Side-chain swaps in a minibinder against a Spiroplasma Fur family regulator

The target, a Fur family transcriptional regulator from Spiroplasma, or possibly one domain of it: MENKFTEYLELFKSKKIKLTDVRTAMLKIIASKKHFTINELISMVEKDLGSVNVMSIYNNIDLFLDLHLLFANTINGKQIIYEAISPQLMHIFCDKCGFLEHLESPSLANELFVRFSSILEDKKMELEHFKLELHGICNKCKENKA

The starting design, a minibinder of 85 residues: LRRILRKLKTKKDVKRYIRLLRRQEKELNRTSTPREKHRRPRAALIIANYVLKRGLASAKQAQIILELSGVDPEVAKKAIKQILQ

The predicted pose of the binder on its target:
């Protein structure tokens, strides 16, 4: 199954989360766009639905962050960029300062895919994709504590 | 969030809250995680709705609250229109 939108619908069904028009529109956007600002998101949802309540947008972003469908990133300390989570992207994150880096390592991703596939075969499952997010404290934050 | 709303009962409380936000803005932007930075705009929208519907703040004051909390100015304007409809 190559359609990420279908994967999102299955996830929501499995977790018993209601699919509203706003949620459905946002899941379509997340399936097709890698990043967007809040302004871009509102514009794209309005193109689909005609109008949208801003609070509904923010409530659904919060849900998608909790479900690990989105990352929140920042530009210039104020503007937030939302990024769709992809199994092709591995991330590292400093829990102290919010530093985020994408790990672009096809060789590591392939190695992990093979190893996780073996584990899932023992569980009678086929691996389709995985998400990796590594949390720690960067050296700058460790130096400030010391 | 509920603690903040309990402290916002009068027009003077709203003025005090705005001054608090101005003092804290740079430090919160510098030290907050990306997830915390997302939560501030959402919380600010709840606060703006509360103070506008109770008559504790003008639209201008609600705009200031939202912008100081990291809401894009045009998004804040749209949200205030929606609250006041």

The site combines helices, strands and loops of the target. The binder's third helix lies across the target's Met55, Tyr58, Asn59, Asp62, Leu65 and Asp66, and reaches the strand residues Ala72, Asn73 and Tyr82. Its fifth helix meets the target's Ile42, Glu46 and the stretch from Val52 to Val54, while the loop before that helix touches the target's Asn39. All structures and binding effects here are computed, and it would take experiments to confirm them. Each round makes a swap in the working design, meaning the best binder so far.

1. Relative to the starting design, is the Gly70 to Tyr variant predicted to be a tighter or a looser binder? Far looser, so glycine stays. Gly70 sits in a binder loop and has no lasting contact with the target. With tyrosine there, the complex cannot be modelled with confidence, so there are no new contacts to interpret. Glycine can adopt backbone angles that other residues find costly, and the loop may need that freedom, or may lack room for a ring.

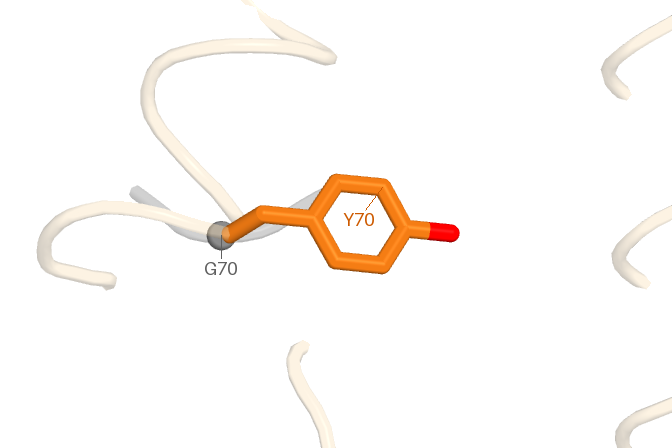
The Gly70 to Tyr swap, with no target residue near enough to draw; close-ups show the old residue in gray, the new one in orange and target residues in blue. Throughout, dashed lines are the polar contacts of just the one model drawn; a bond that most other predictions lack is treated as absent in the text.

2. Which direction does the predicted affinity move with Glu25 to Trp? Nowhere much, and the swap is not kept. Position 25 is in the binder's second helix, where neither glutamate nor tryptophan makes a steady contact with the target. A large aromatic side chain presumably has little to offer without a surface to rest against.

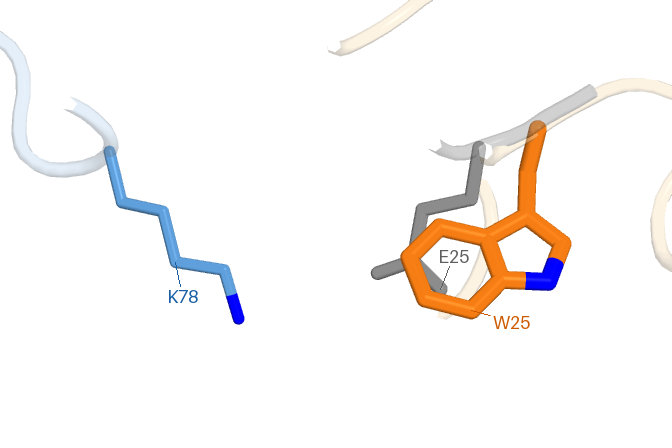
The Glu25 to Trp swap, shown with the target's Lys78.

3. Is the binder expected to bind better with Asn29 to Thr? No, about the same, so asparagine remains. Also in the second helix, Asn29 only grazes the target's loop residue Gly77. Threonine gives up that touch, which appears to be worth little.

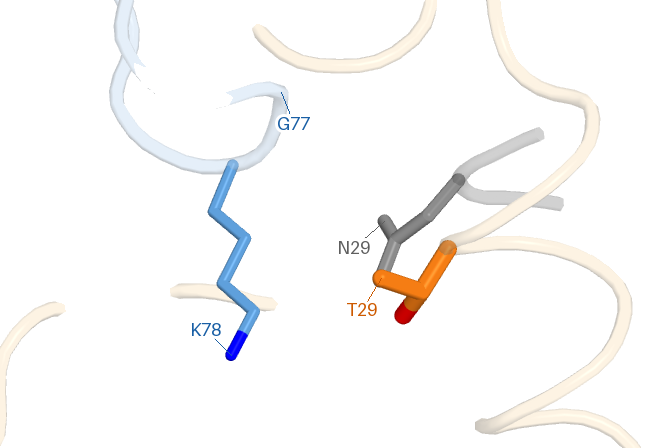
The Asn29 to Thr swap, with the target's Gly77 and Lys78.

4. Would Ile46 to Val tighten or loosen the modelled grip on the target? Neither, likely, and isoleucine is retained. From the third helix, Ile46 rests against the target's Met55, and valine does too. Valine is a carbon shorter but still branched and hydrophobic, which seems to be enough for this flexible, nonpolar partner.

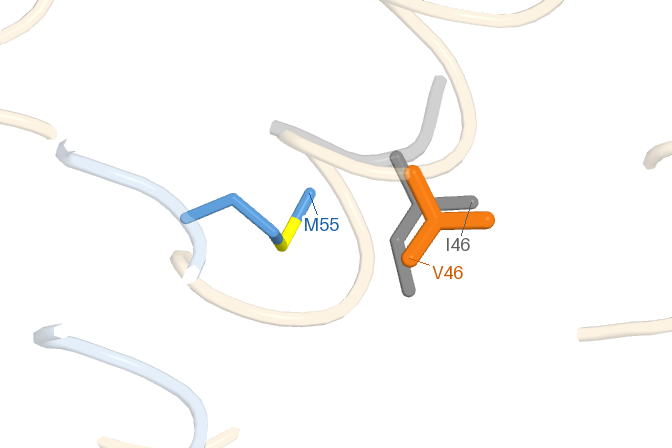
The Ile46 to Val swap beside the target's Met55.

5. Compared with the working design, is the His38 to Thr variant computed to bind more tightly or more loosely? More tightly, and Thr38 is carried forward. His38, in the third helix, lies against the target's Ile61, Leu65 and Tyr82 and hydrogen bonds to that tyrosine. Threonine settles against the target's Ala72 instead, and the binder's Arg35 loses its packing against the target's Leu65. These contacts do not by themselves explain the gain. One possibility is that a compact side chain fits this largely hydrophobic patch more comfortably than a polar ring.

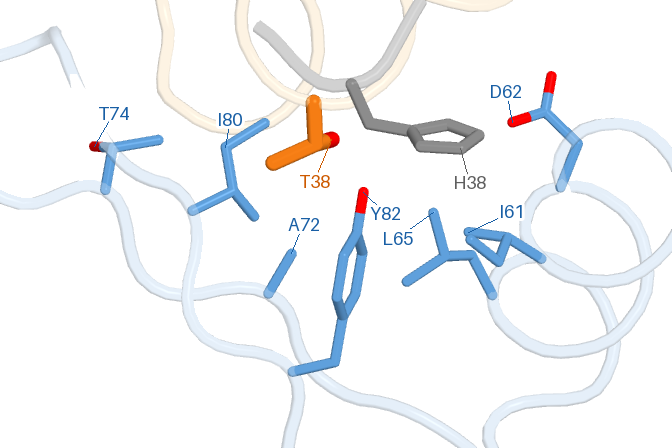
The His38 to Thr swap among target residues including Ile61, Leu65, Ala72 and Tyr82.

6. Which way does the computed affinity go with Arg42 to Phe? Downward, so the working design keeps arginine. From the third helix, Arg42 lies along the target's Tyr58, Asn59 and Asp62, forming a hydrogen bond to Asn59 and a salt bridge with Asp62. Phenylalanine touches the same residues and adds the target's Met55, but makes neither polar link, and the binder's Ile46 loses its own contact with Met55. The likely lesson is that extra nonpolar packing cannot replace a charged hydrogen bond donor facing an amide and a carboxylate.

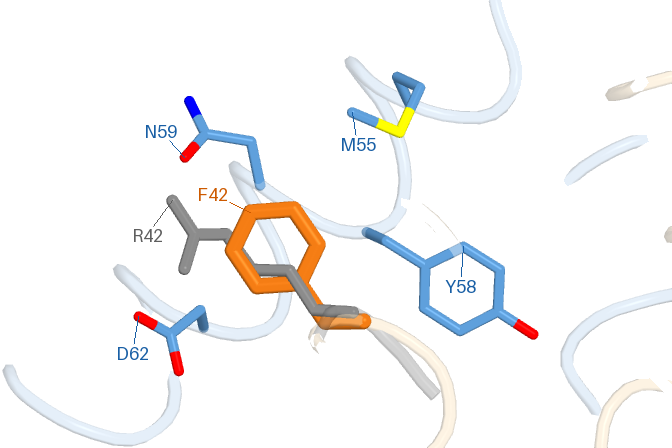
The Arg42 to Phe swap, with the target's Met55, Tyr58, Asn59 and Asp62.

7. Does predicted binding improve with Lys37 to Met? No, it is about the same, and lysine stays. Both side chains reach from the third helix and merely brush the target's Thr74, Gly77 and Ile80. With such light contact, removing the positive charge seems to matter little.

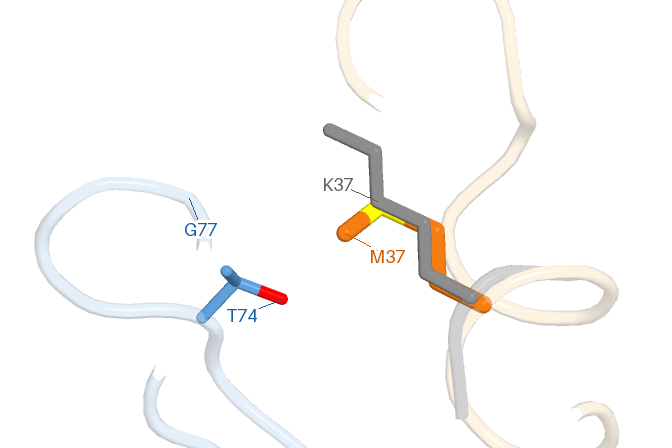
The Lys37 to Met swap near the target's Thr74 and Gly77.

8. Would Val75 to Ser be expected to tighten or loosen the binder's hold? Loosen it greatly, and the swap is dropped. Val75, in the fifth helix, nestles against the target's hydrophobic Ile42 and Val54. Serine leaves them and hydrogen bonds to the target's Asn39. Elsewhere, the binder's Thr38 gains packing against the target's Tyr82, while its Ile46 loses the target's Met55. The new hydrogen bond is probably poor compensation for uncovering a nonpolar patch, since serine and asparagine can already bond to water when apart.

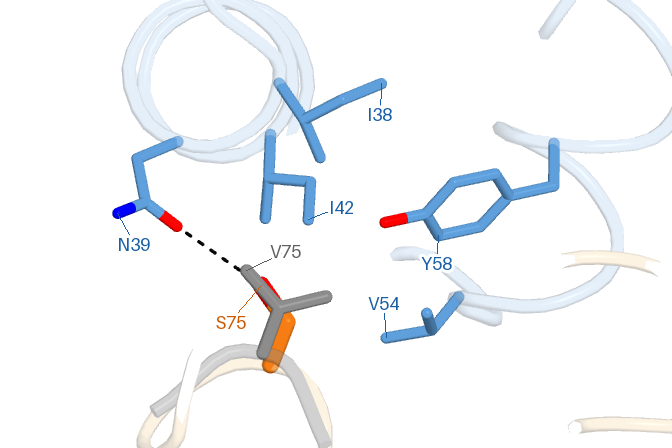
The Val75 to Ser swap, with target residues including Asn39, Ile42 and Val54.

9. Is the Gln82 to Met variant predicted to be a tighter or a looser binder than the working design? Much looser, so glutamine is kept. In the fifth helix, Gln82 hydrogen bonds to the backbone of the target's Val52 and Val54 and leans on Asn53. Methionine lies against Val52 and Asn53 but has no amide to make those bonds. Contacts do appear elsewhere, with the binder's Arg35 and Arg39 touching the target's Leu65 and Asp62 respectively, and its Thr38 hydrogen bonding to the target's Tyr82. That these fail to offset the swap suggests the backbone bonds are an important anchor.

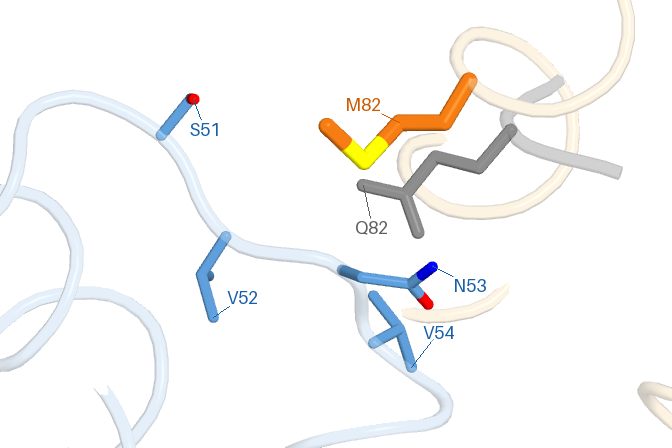
The Gln82 to Met swap beside the target's Ser51, Val52, Asn53 and Val54.

10. Where does the modelled affinity move with Lys15 to Arg? It stays roughly put, and the working design is unchanged. This swap in the second helix preserves the positive charge, and neither side chain engages the target in any sustained way.

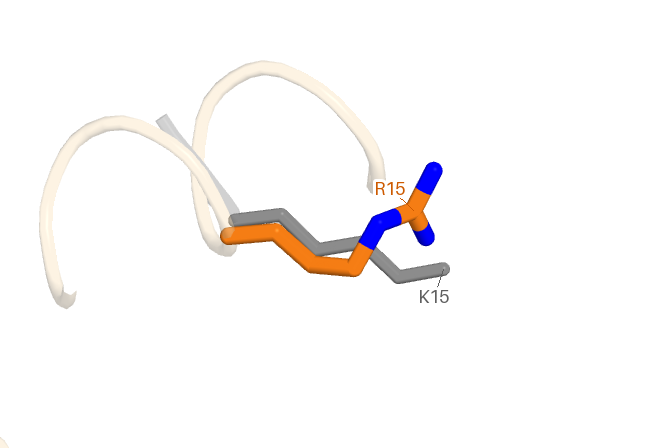
The Lys15 to Arg swap, with no target residue close enough to be drawn.

11. Is the binder predicted to bind better with Ile46 to Ala? No, worse, so Ile46 remains. Alanine scarcely reaches the target's Met55, against which isoleucine packs, and a new contact between the binder's Thr38 and the target's Tyr82 does not make up the difference. Read alongside the valine of round 4, this suggests a minimum size: the position can spare one carbon, but a lone methyl group is too short.

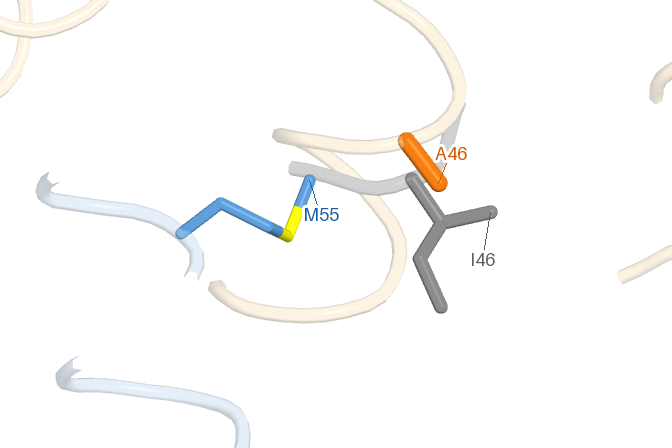
The Ile46 to Ala swap beside the target's Met55.

12. Would Pro41 to Ala tighten or loosen the computed grip? Tighten it, and Ala41 joins Thr38 in the working design. Proline and alanine both sit against the target's Tyr58, so the contact changes lie elsewhere. The binder's Pro34, Arg35 and Lys37 pick up packing against the target's Asn73, Leu65 and Ile80, respectively. Proline lacks the backbone NH used in helical hydrogen bonding and often bends a helix. Replacing it within the third helix may let the preceding turns lie closer to the target.

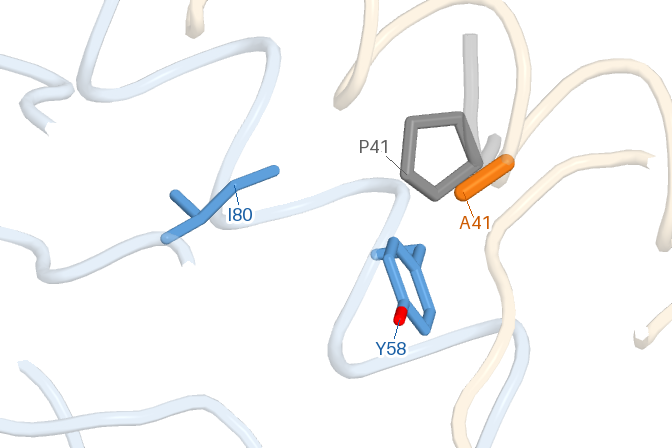
The Pro41 to Ala swap, with the target's Tyr58 and Ile80.

13. Relative to this working design, is the Asp72 to His variant expected to be a tighter or a looser binder? Neither; its predicted affinity is about equal, and aspartate stays. In the loop before the fifth helix, Asp72 hydrogen bonds to the target's Asn39, whereas histidine simply rests against it. Either the new contact makes up for the old one, or neither contributes much.

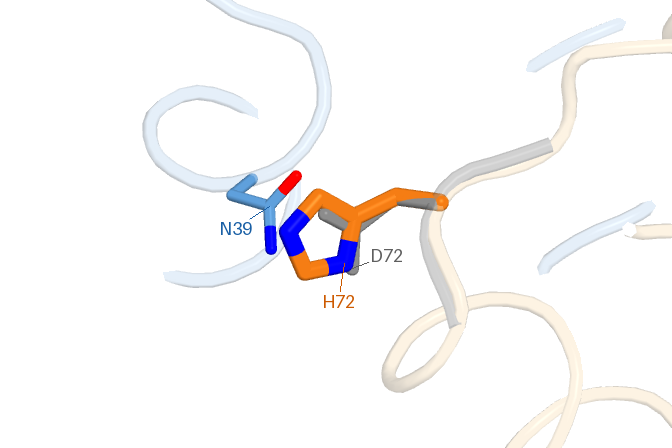
The Asp72 to His swap next to the target's Asn39.

14. Which direction does the predicted affinity take with Lys37 to Arg? It holds about level, so the swap is not adopted. Lys37 now lies against the target's Ile80. Arginine keeps that contact and adds a hydrogen bond to the backbone of the target's Lys78. The bond brings no evident benefit, perhaps because holding a long, flexible side chain still and displacing its water costs as much as the bond returns.

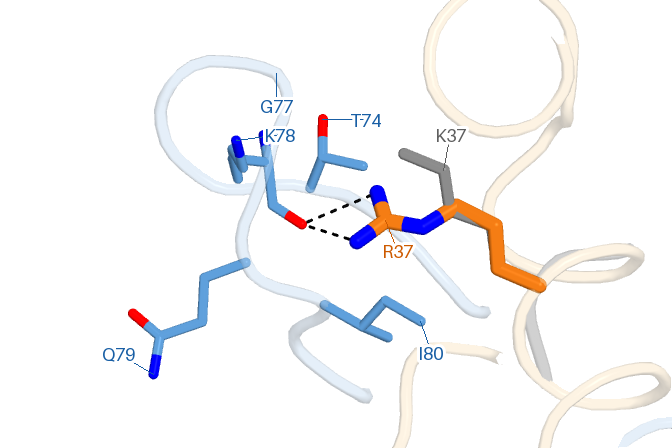
The Lys37 to Arg swap, with target residues including Lys78 and Ile80.

15. Does the modelled binding get better with Arg35 to Val? No, it is much the same, and arginine is retained. Early in the third helix, Arg35 packs against the target's Leu65 and forms a salt bridge with its Asp66. Valine preserves only the Leu65 contact, which suggests that this salt bridge is dispensable.

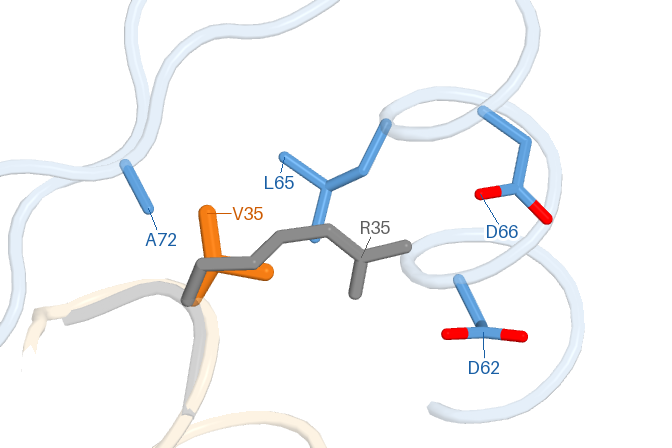
The Arg35 to Val swap, with the target's Asp62, Leu65, Asp66 and Ala72.

16. Would Arg35 to Ser strengthen or weaken the predicted hold on the target? Probably neither, and Arg35 stays again. Serine loses the salt bridge to the target's Asp66 and only skims its Leu65 and Ala72. Since long charged, branched nonpolar and small polar side chains all fare alike, even the packing at this position seems to count for little.

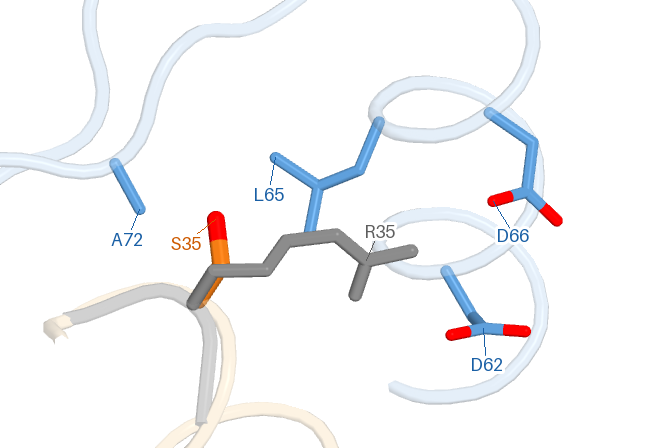
The Arg35 to Ser swap, with the target's Asp62, Leu65, Asp66 and Ala72.

17. Is the Asp72 to Asn variant computed to bind more tightly or more loosely than the working design? Neither; the two are about even, and aspartate is kept. Asparagine has a similar shape without the charge, and the hydrogen bond to the target's Asn39 fades to a glancing touch. Together with round 13, this implies that neither the charge nor the bond is essential here.

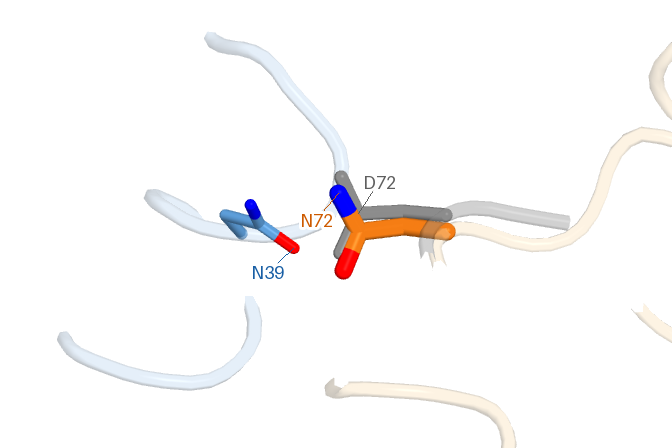
The Asp72 to Asn swap next to the target's Asn39.

The best design overall carries His38 to Thr and Pro41 to Ala. It is predicted to bind far better than the starting design, and its interface is modelled with confidence.

Its sequence: LRRILRKLKTKKDVKRYIRLLRRQEKELNRTSTPREKTRRARAALIIANYVLKRGLASAKQAQIILELSGVDPEVAKKAIKQILQ

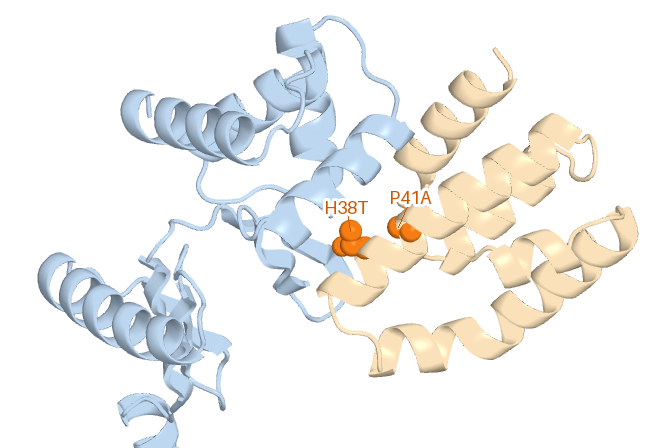
The whole final complex, with the target in pale blue, the binder in pale orange and the binder's Thr38 and Ala41 side chains as orange spheres.

What, then, does this target want from a binder? Along the binder's third helix, the predictions favor compact threonine over histidine at position 38, and helix-friendly alanine over proline at 41, facing the target's Tyr58. In the final model, Thr38 lies against the target's Leu65 and Tyr82 and hydrogen bonds to the latter. They also favor arginine at 42, which can bond to the target's Asn59 and Asp62, and a branched hydrophobic residue at 46, either isoleucine or valine, against the target's Met55.

In the fifth helix, the predictions favor nonpolar valine at 75, covering the target's Ile42 and Val54, and glutamine at 82, whose amide bonds to the target's backbone at Val52 and Val54. The binder's Pro34, Arg39, Leu45, Lys78 and Ala79 also touch the target in the final model, but no swap tests their importance. Binder positions 35, 37 and 72 tolerate the alternatives tried, as do 15, 25 and 29, which have little or no contact.

The swaps to avoid, by these predictions, are serine at 75, methionine at 82 and tyrosine in place of the loop's Gly70, followed by phenylalanine at 42 and alanine at 46. Predicted binding appears to depend more on matching each side chain's size and chemistry to its patch of the target than on simply adding contacts.